# Substitutions in a minibinder against a prolyl-tRNA synthetase associated domain

## The starting design

The starting design was a helical minibinder of 90 residues, modelled against a prolyl-tRNA synthetase associated domain-containing protein from Gammaproteobacteria.

Starting binder: NLSAKEIFEMLLNISRRYGLTLYQFFGMVGMYSLEERYEILQEVKKILMKNPRRVFEIFGKKYGLTEEEFKNMMLEFLEETIKELKKALQ

Target: MNIYNVLDELSVDYQRYDHPAVFNCEQAHLLDLNIDGVATKNLFIRDRKGSRHFLVVVIADKSVNLKSLSQQLSVTSLRFASPRRLDKYLGTIPGAVSILDIIKDHHHEVELVIDKSIFNYSSLQCHPFTNTATLDISIAGVQQLLAHYQRSYIEIDL

A model of the two together, with the target as the first chain:
Amino acid sequence: MNIYNVLDELSVDYQRYDHPAVFNCEQAHLLDLNIDGVATKNLFIRDRKGSRHFLVVVIADKSVNLKSLSQQLSVTSLRFASPRRLDKYLGTIPGAVSILDIIKDHHHEVELVIDKSIFNYSSLQCHPFTNTATLDISIAGVQQLLAHYQRSYIEIDL
Amino acid sequence: NLSAKEIFEMLLNISRRYGLTLYQFFGMVGMYSLEERYEILQEVKKILMKNPRRVFEIFGKKYGLTEEEFKNMMLEFLEETIKELKKALQ
Repeated sequence: MNIYNVLDELSVDYQRYDHPAVFNCEQAHLLDLNIDGVATKNLFIRDRKGSRHFLVVVIADKSVNLKSLSQQLSVTSLRFASPRRLDKYLGTIPGAVSILDIIKDHHHEVELVIDKSIFNYSSLQCHPFTNTATLDISIAGVQQLLAHYQRSYIEIDL
Repeated sequence: NLSAKEIFEMLLNISRRYGLTLYQFFGMVGMYSLEERYEILQEVKKILMKNPRRVFEIFGKKYGLTEEEFKNMMLEFLEETIKELKKALQ
């Protein structure tokens, strides 16, 4: 899947920044990229049985209370999902996971969970299937992409 | 070259300095060879068994977990990940 062909066909606004491999927003800042989109972080978690998996997208500076999150998701408890599960369900690695990976979940086995505060911004930073590039992509474009792939999401208040 | 313990300590210090998440820490671990990853994860497991406080303060506290809850969740995660690495090394 070529993410750029998809974004271009949908006329989604984005800016691309190429860089050495980075695994967090602080490393990207040290590269002095000066990207305007809100920095986000991603948490790939599962229920205790491993029957439900969640990709949680939040603003980079927010703490994520797992007990509060489990209540909002109607699960008894949450677990960290292994790198093998991340590869199996989203075809990615921990250092490159982003909201865009949800379109690779062809069987809709992963539930997308988005912090409501992200929608207060015009654009966000995310990896385009690799940790050697970062996109500044419009929020409207992300919503258009999700709609195109028929991906619903759960809005949470963190 | 650094030992697995030295690599673990370095990555843990970077994580503390920059407020990294658990997934970002394991993203950095993923830059190493499969054999090095196995050894680094064994060091994380040893530290959690002996004195989990430092790792908990860096990663677990911000998830609203007790030290014991975090230790148990992390050991489960590590045991699964180490098992998969061991298969890949055979």

Binder helix 5 ran along the target, with Glu69 paired with target Lys67, Glu76 with Arg46 and Arg79, and Glu80 with Arg46 and Arg85. Binder Leu22, Tyr63, Met73, Met74 and Phe77 gathered around target Phe80. From helix 2, binder Tyr23 reached target Phe44 and Pro94, while Met28 and Met31 lay against target Phe23.

All structures and binding effects here came from computation, and none was measured.

## Step 1: Glu69 to Trp

Upon substitution of binder Glu69 to Trp, the complex was predicted to form far less readily. Glu69, in helix 5, had made a salt bridge with target Lys67, and the variant could not be placed reliably on the target. The lost charge, the bulky indole or both may have been responsible. The starting design remained the parent sequence.

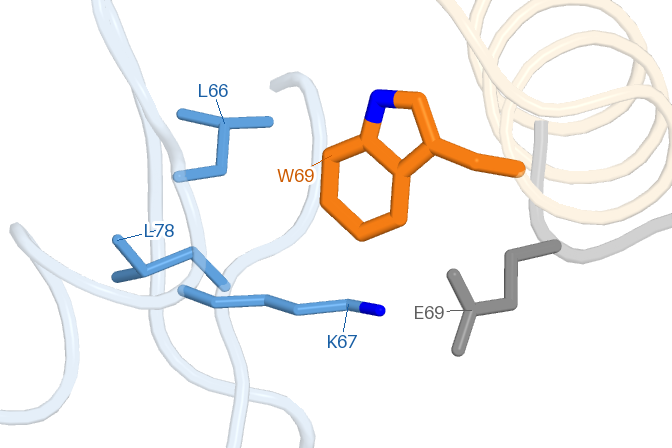
Glu69 to Trp, overlaid on the parent's pose near target Leu66, Lys67 and Leu78, with the old side chain gray, the new one orange and target residues blue. Here and below, any dashes link polar atoms that lie close in one sampled model; the discussion ignores those that don't recur across predictions.

## Step 2: Glu84 to Asn

Binder Glu84 to Asn meant a probable large impairment of predicted binding. Glu84, further along helix 5, had rested against target Arg84, and with Asn no dependable binding arrangement emerged. A neutral amide presumably gave up an attraction to the positive arginine. Glu84 was retained.

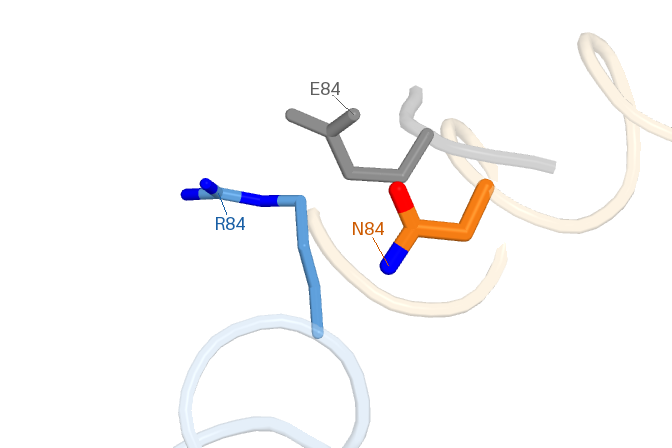
Glu84 to Asn, beside target Arg84.

## Step 3: Lys87 to Glu

Against the parent sequence, the binder's Lys87 to Glu variant won on predicted affinity. Lys87, in helix 5, had made no lasting target contact, whereas Glu87 formed a salt bridge with target Arg84. Binder Glu84 also gained a hydrogen bond to that arginine's backbone. Replacing a like charge with an opposite one likely explained the gain, and Glu87 was carried forward.

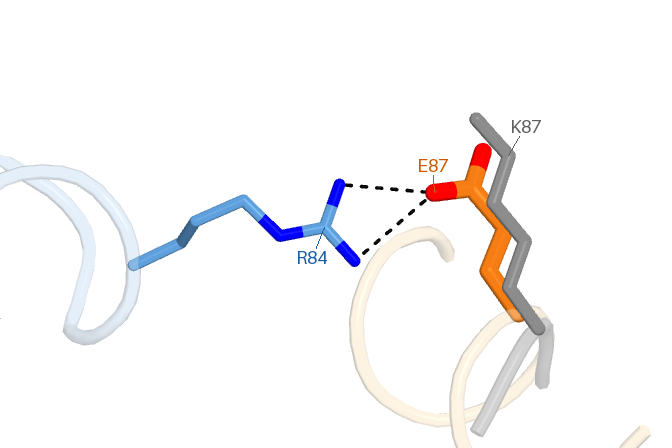
Lys87 to Glu, beside target Arg84.

## Step 4: Met49 to Lys

Computed affinity for binder Met49 to Lys showed no real departure from the parent sequence. Neither side chain at this helix 3 position engaged the target steadily. Binder Gln24 lost a contact it had in the parent with target Phe23, apparently at little cost. The substitution was not kept.

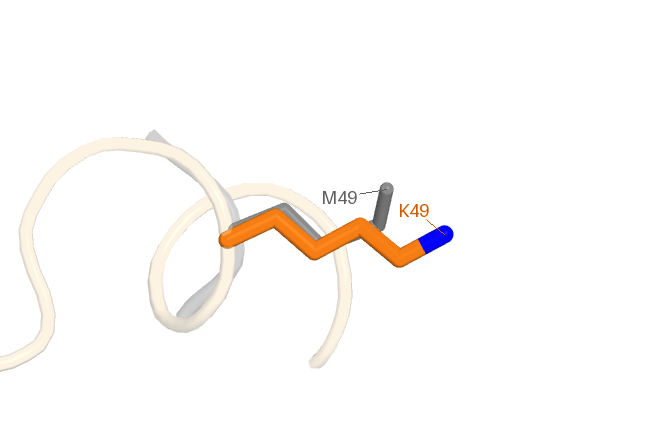
Met49 to Lys, with no target residue near enough to draw.

## Step 5: Glu69 to Trp, with Glu87 present

The binder's Glu69 to Trp variant was predicted to bind far worse than the parent sequence. Again the salt-bridge partner of target Lys67 was removed, and again the binder's placement became uncertain. The added pairing at Glu87 evidently could not compensate, and Glu69 stayed.

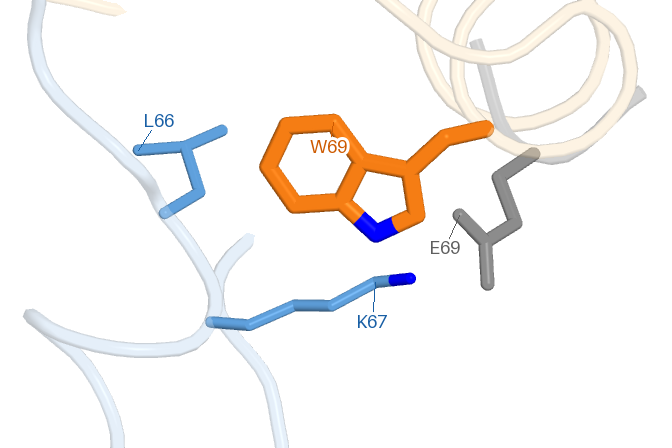
Glu69 to Trp, overlaid on the parent's pose near target Leu66 and Lys67.

## Step 6: Met10 to Arg

With binder Met10 changed to Arg, binding was expected to be comparable. This helix 1 position had no persistent target contact before or after, so the new charge seemingly had nothing to act on. The parent sequence was unchanged.

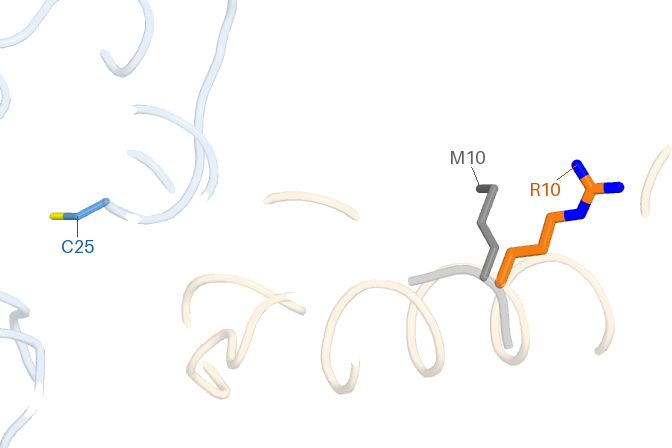
Met10 to Arg, with target Cys25.

## Step 7: Glu80 to Leu

Upon substitution of binder Glu80 to Leu, the modelled complex formed far less readily. From helix 5, Glu80 had bridged target Arg46 and Arg85 while touching Ser82. The variant yielded no trustworthy docked structure, plausibly because a hydrocarbon side chain could pair with neither arginine. Leu was discarded.

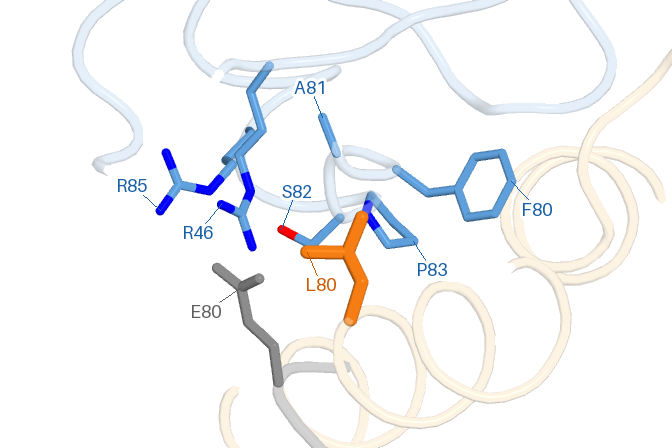
Glu80 to Leu, overlaid on the parent's pose among target Arg46, Phe80, Ala81, Ser82, Pro83 and Arg85.

## Step 8: Gly27 to Met

Binder Gly27 to Met brought a probable impairment of computed binding. Gly27, in helix 2, had only grazed target Phe23, Pro94 and Gly95. Met27 pressed against Gly95, and binder Tyr23 and Met31 gained contacts with target Val97 and Val22, respectively.

However, binder Tyr23 lost its hydrogen bond to the target Ala81 backbone, Gln24 left target Phe23, and Tyr63 left target Leu43. The larger side chain may have nudged the binder out of its seat. Gly27 was kept.

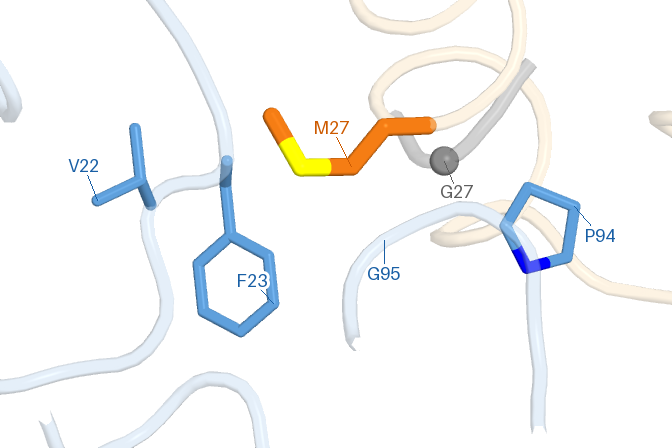
Gly27 to Met, near target Val22, Phe23, Pro94 and Gly95.

## Step 9: Glu84 to Asp

Against the parent sequence, the binder's Glu84 to Asp variant roughly tied on predicted affinity. Glu84 had hydrogen-bonded with target Ser82 and Arg84. Asp84 traded those bonds for a salt bridge with Arg84 while still lying against it, and binder Phe70 gained contact with target Phe80.

Asp and Asn are similar in size, so the contrast with step 2 suggested that charge mattered more than length, although Asn had been tried without Glu87. The parent kept Glu84.

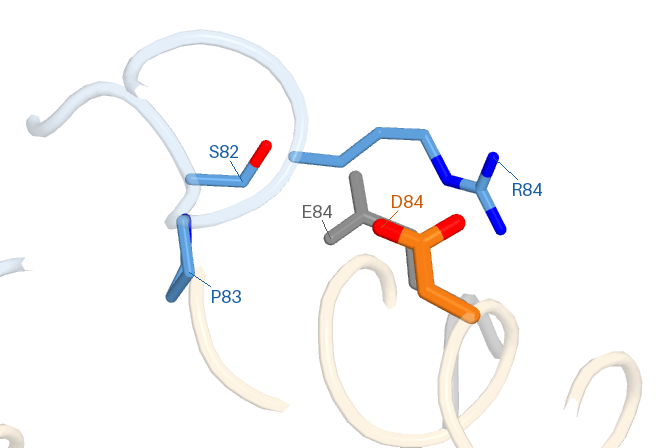
Glu84 to Asp, near target Ser82, Pro83 and Arg84.

## Step 10: Glu80 to Asp

Modelled affinity for binder Glu80 to Asp stayed about level with the parent sequence. The shorter acid held the salt bridge with target Arg46 but no longer reached Arg85 or Ser82. Set beside the Leu result, this implied that a carboxylate paired with Arg46 could suffice. Asp was not carried forward.

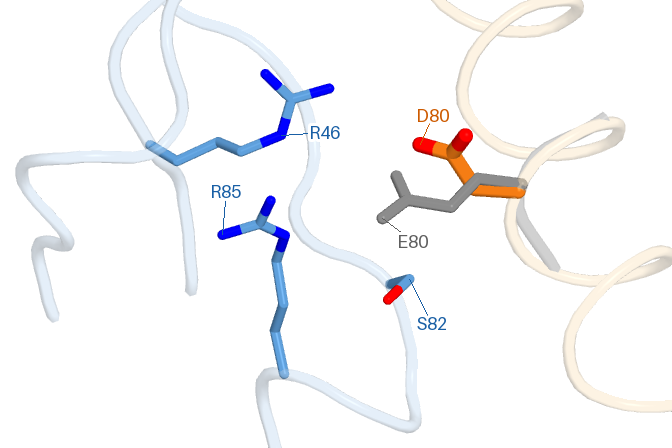
Glu80 to Asp, near target Arg46, Ser82 and Arg85.

## Step 11: Gln24 to Val

The binder's Gln24 to Val variant was predicted to bind about equally well. Gln24, in helix 2, had leaned on target Phe23, whereas Val24 only brushed target Asn24. Binder Met28 also lost touch with Phe23, so these particular contacts appeared to contribute little. Gln24 remained.

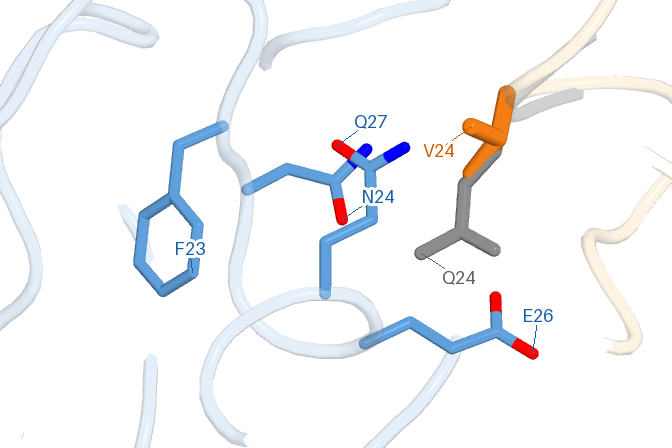
Gln24 to Val, near target Phe23, Asn24, Glu26 and Gln27.

## Step 12: Thr81 to Ser

With binder Thr81 changed to Ser, binding was expected to be much the same. Thr81, in helix 5, had sat against target Pro83, while Ser, one methyl group smaller, only skimmed target Ser82 and Pro83. That methyl seemed dispensable, but the parent sequence stood.

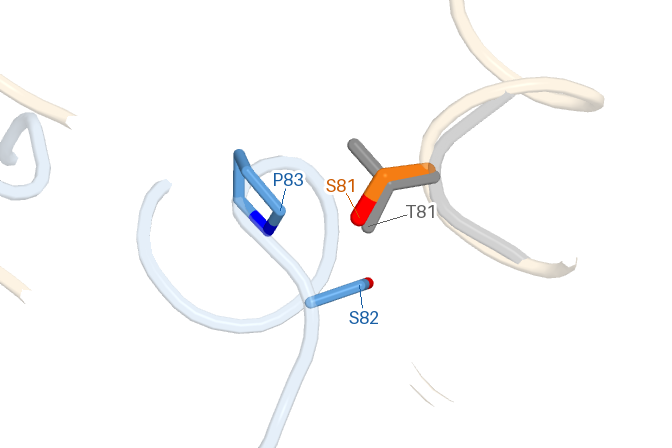
Thr81 to Ser, near target Ser82 and Pro83.

## Step 13: Glu69 to Gln

Upon substitution of binder Glu69 to Gln, the complex was computed to form less readily. The salt bridge with target Lys67 disappeared, and no stable contact replaced it. Because Gln is nearly the size of Glu, the result pointed to the charge itself, with bulk perhaps adding to the larger penalty for Trp. Glu69 was retained.

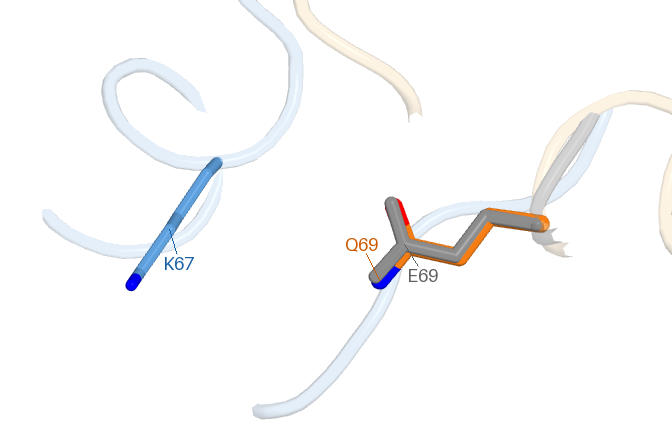
Glu69 to Gln, beside target Lys67.

## Step 14: Lys62 to Glu

Binder Lys62 to Glu gave a probable improvement in predicted binding. Lys62, in helix 4, had made a backbone-to-backbone hydrogen bond with target Val64. Glu62 preserved it and added a salt bridge with target Lys41 and contact with Ser63. Binder Tyr23 also gained contacts with target Leu43 and Val97, as did binder Met73 with target Leu66. Reversing the charge near Lys41 may have let the surfaces settle closer. Glu62 joined the parent sequence.

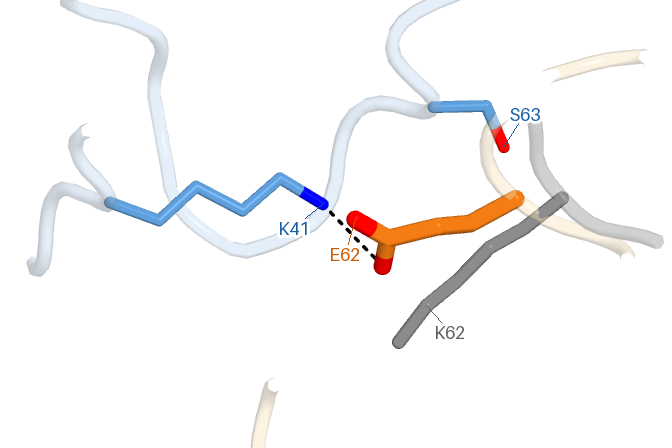
Lys62 to Glu, near target Lys41 and Ser63.

## Step 15: Tyr23 to Asp

Against the parent sequence, the binder's Tyr23 to Asp variant won on modelled affinity. Tyr23, in helix 2, had touched target Leu43, Phe44, Pro94 and Val97 and hydrogen-bonded to the Phe44 backbone. Asp23 gave up Leu43 and Phe44, kept Pro94 and Val97, and bonded to the target Gly95 backbone through both its own backbone and its side chain. A short hydrogen-bond acceptor apparently suited this loop better than the aromatic ring. Asp23 was adopted.

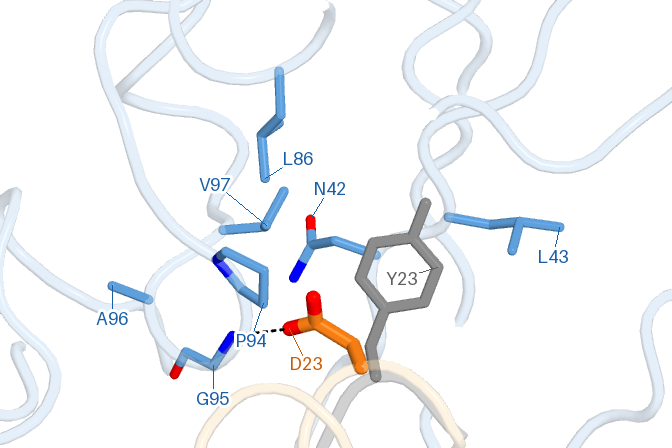
Tyr23 to Asp, among target Asn42, Leu43, Leu86, Pro94, Gly95, Ala96 and Val97.

## The resulting design

The best design combined Lys87 to Glu, Lys62 to Glu and Tyr23 to Asp. Its predicted binding was far better than that of the starting design, and its interface was modelled with confidence.

Final binder: NLSAKEIFEMLLNISRRYGLTLDQFFGMVGMYSLEERYEILQEVKKILMKNPRRVFEIFGKEYGLTEEEFKNMMLEFLEETIKELKEALQ

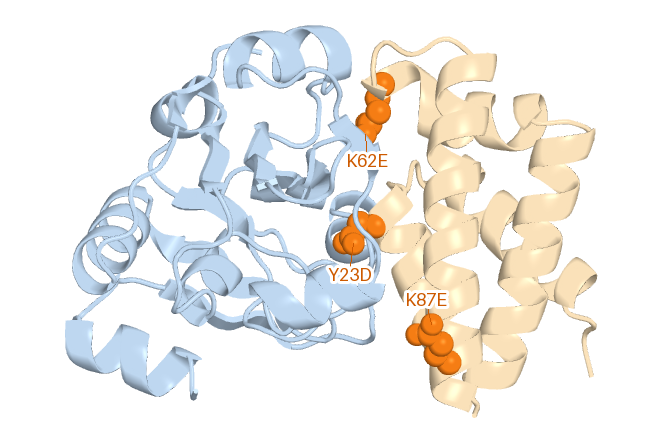
The whole final complex, with the target pale blue, the binder pale orange and the side chains that differ from the start as orange spheres.

## What the predictions favored

The predictions favored acidic binder residues facing the target's lysines and arginines: Glu62 for Lys41, Glu69 for Lys67, an acid at 80 for Arg46, and acids at 84 and 87 for Arg84. Either Glu or Asp served at 80 and 84. At binder position 23, they preferred a short Asp bonded to the backbone of target Gly95.

The binder's hydrophobic cluster of Leu22, Tyr63, Met73, Met74 and Phe77 persisted around target Phe80, as did the salt bridges of binder Glu76, though none of these residues was varied. The substitutions tried at binder positions 10, 24, 49 and 81 made little difference.

The predictions disfavored uncharged replacements at binder positions 69, 80 and 84, lysine at 62 and 87, and a long side chain in place of Gly27, where the target's loops lay close.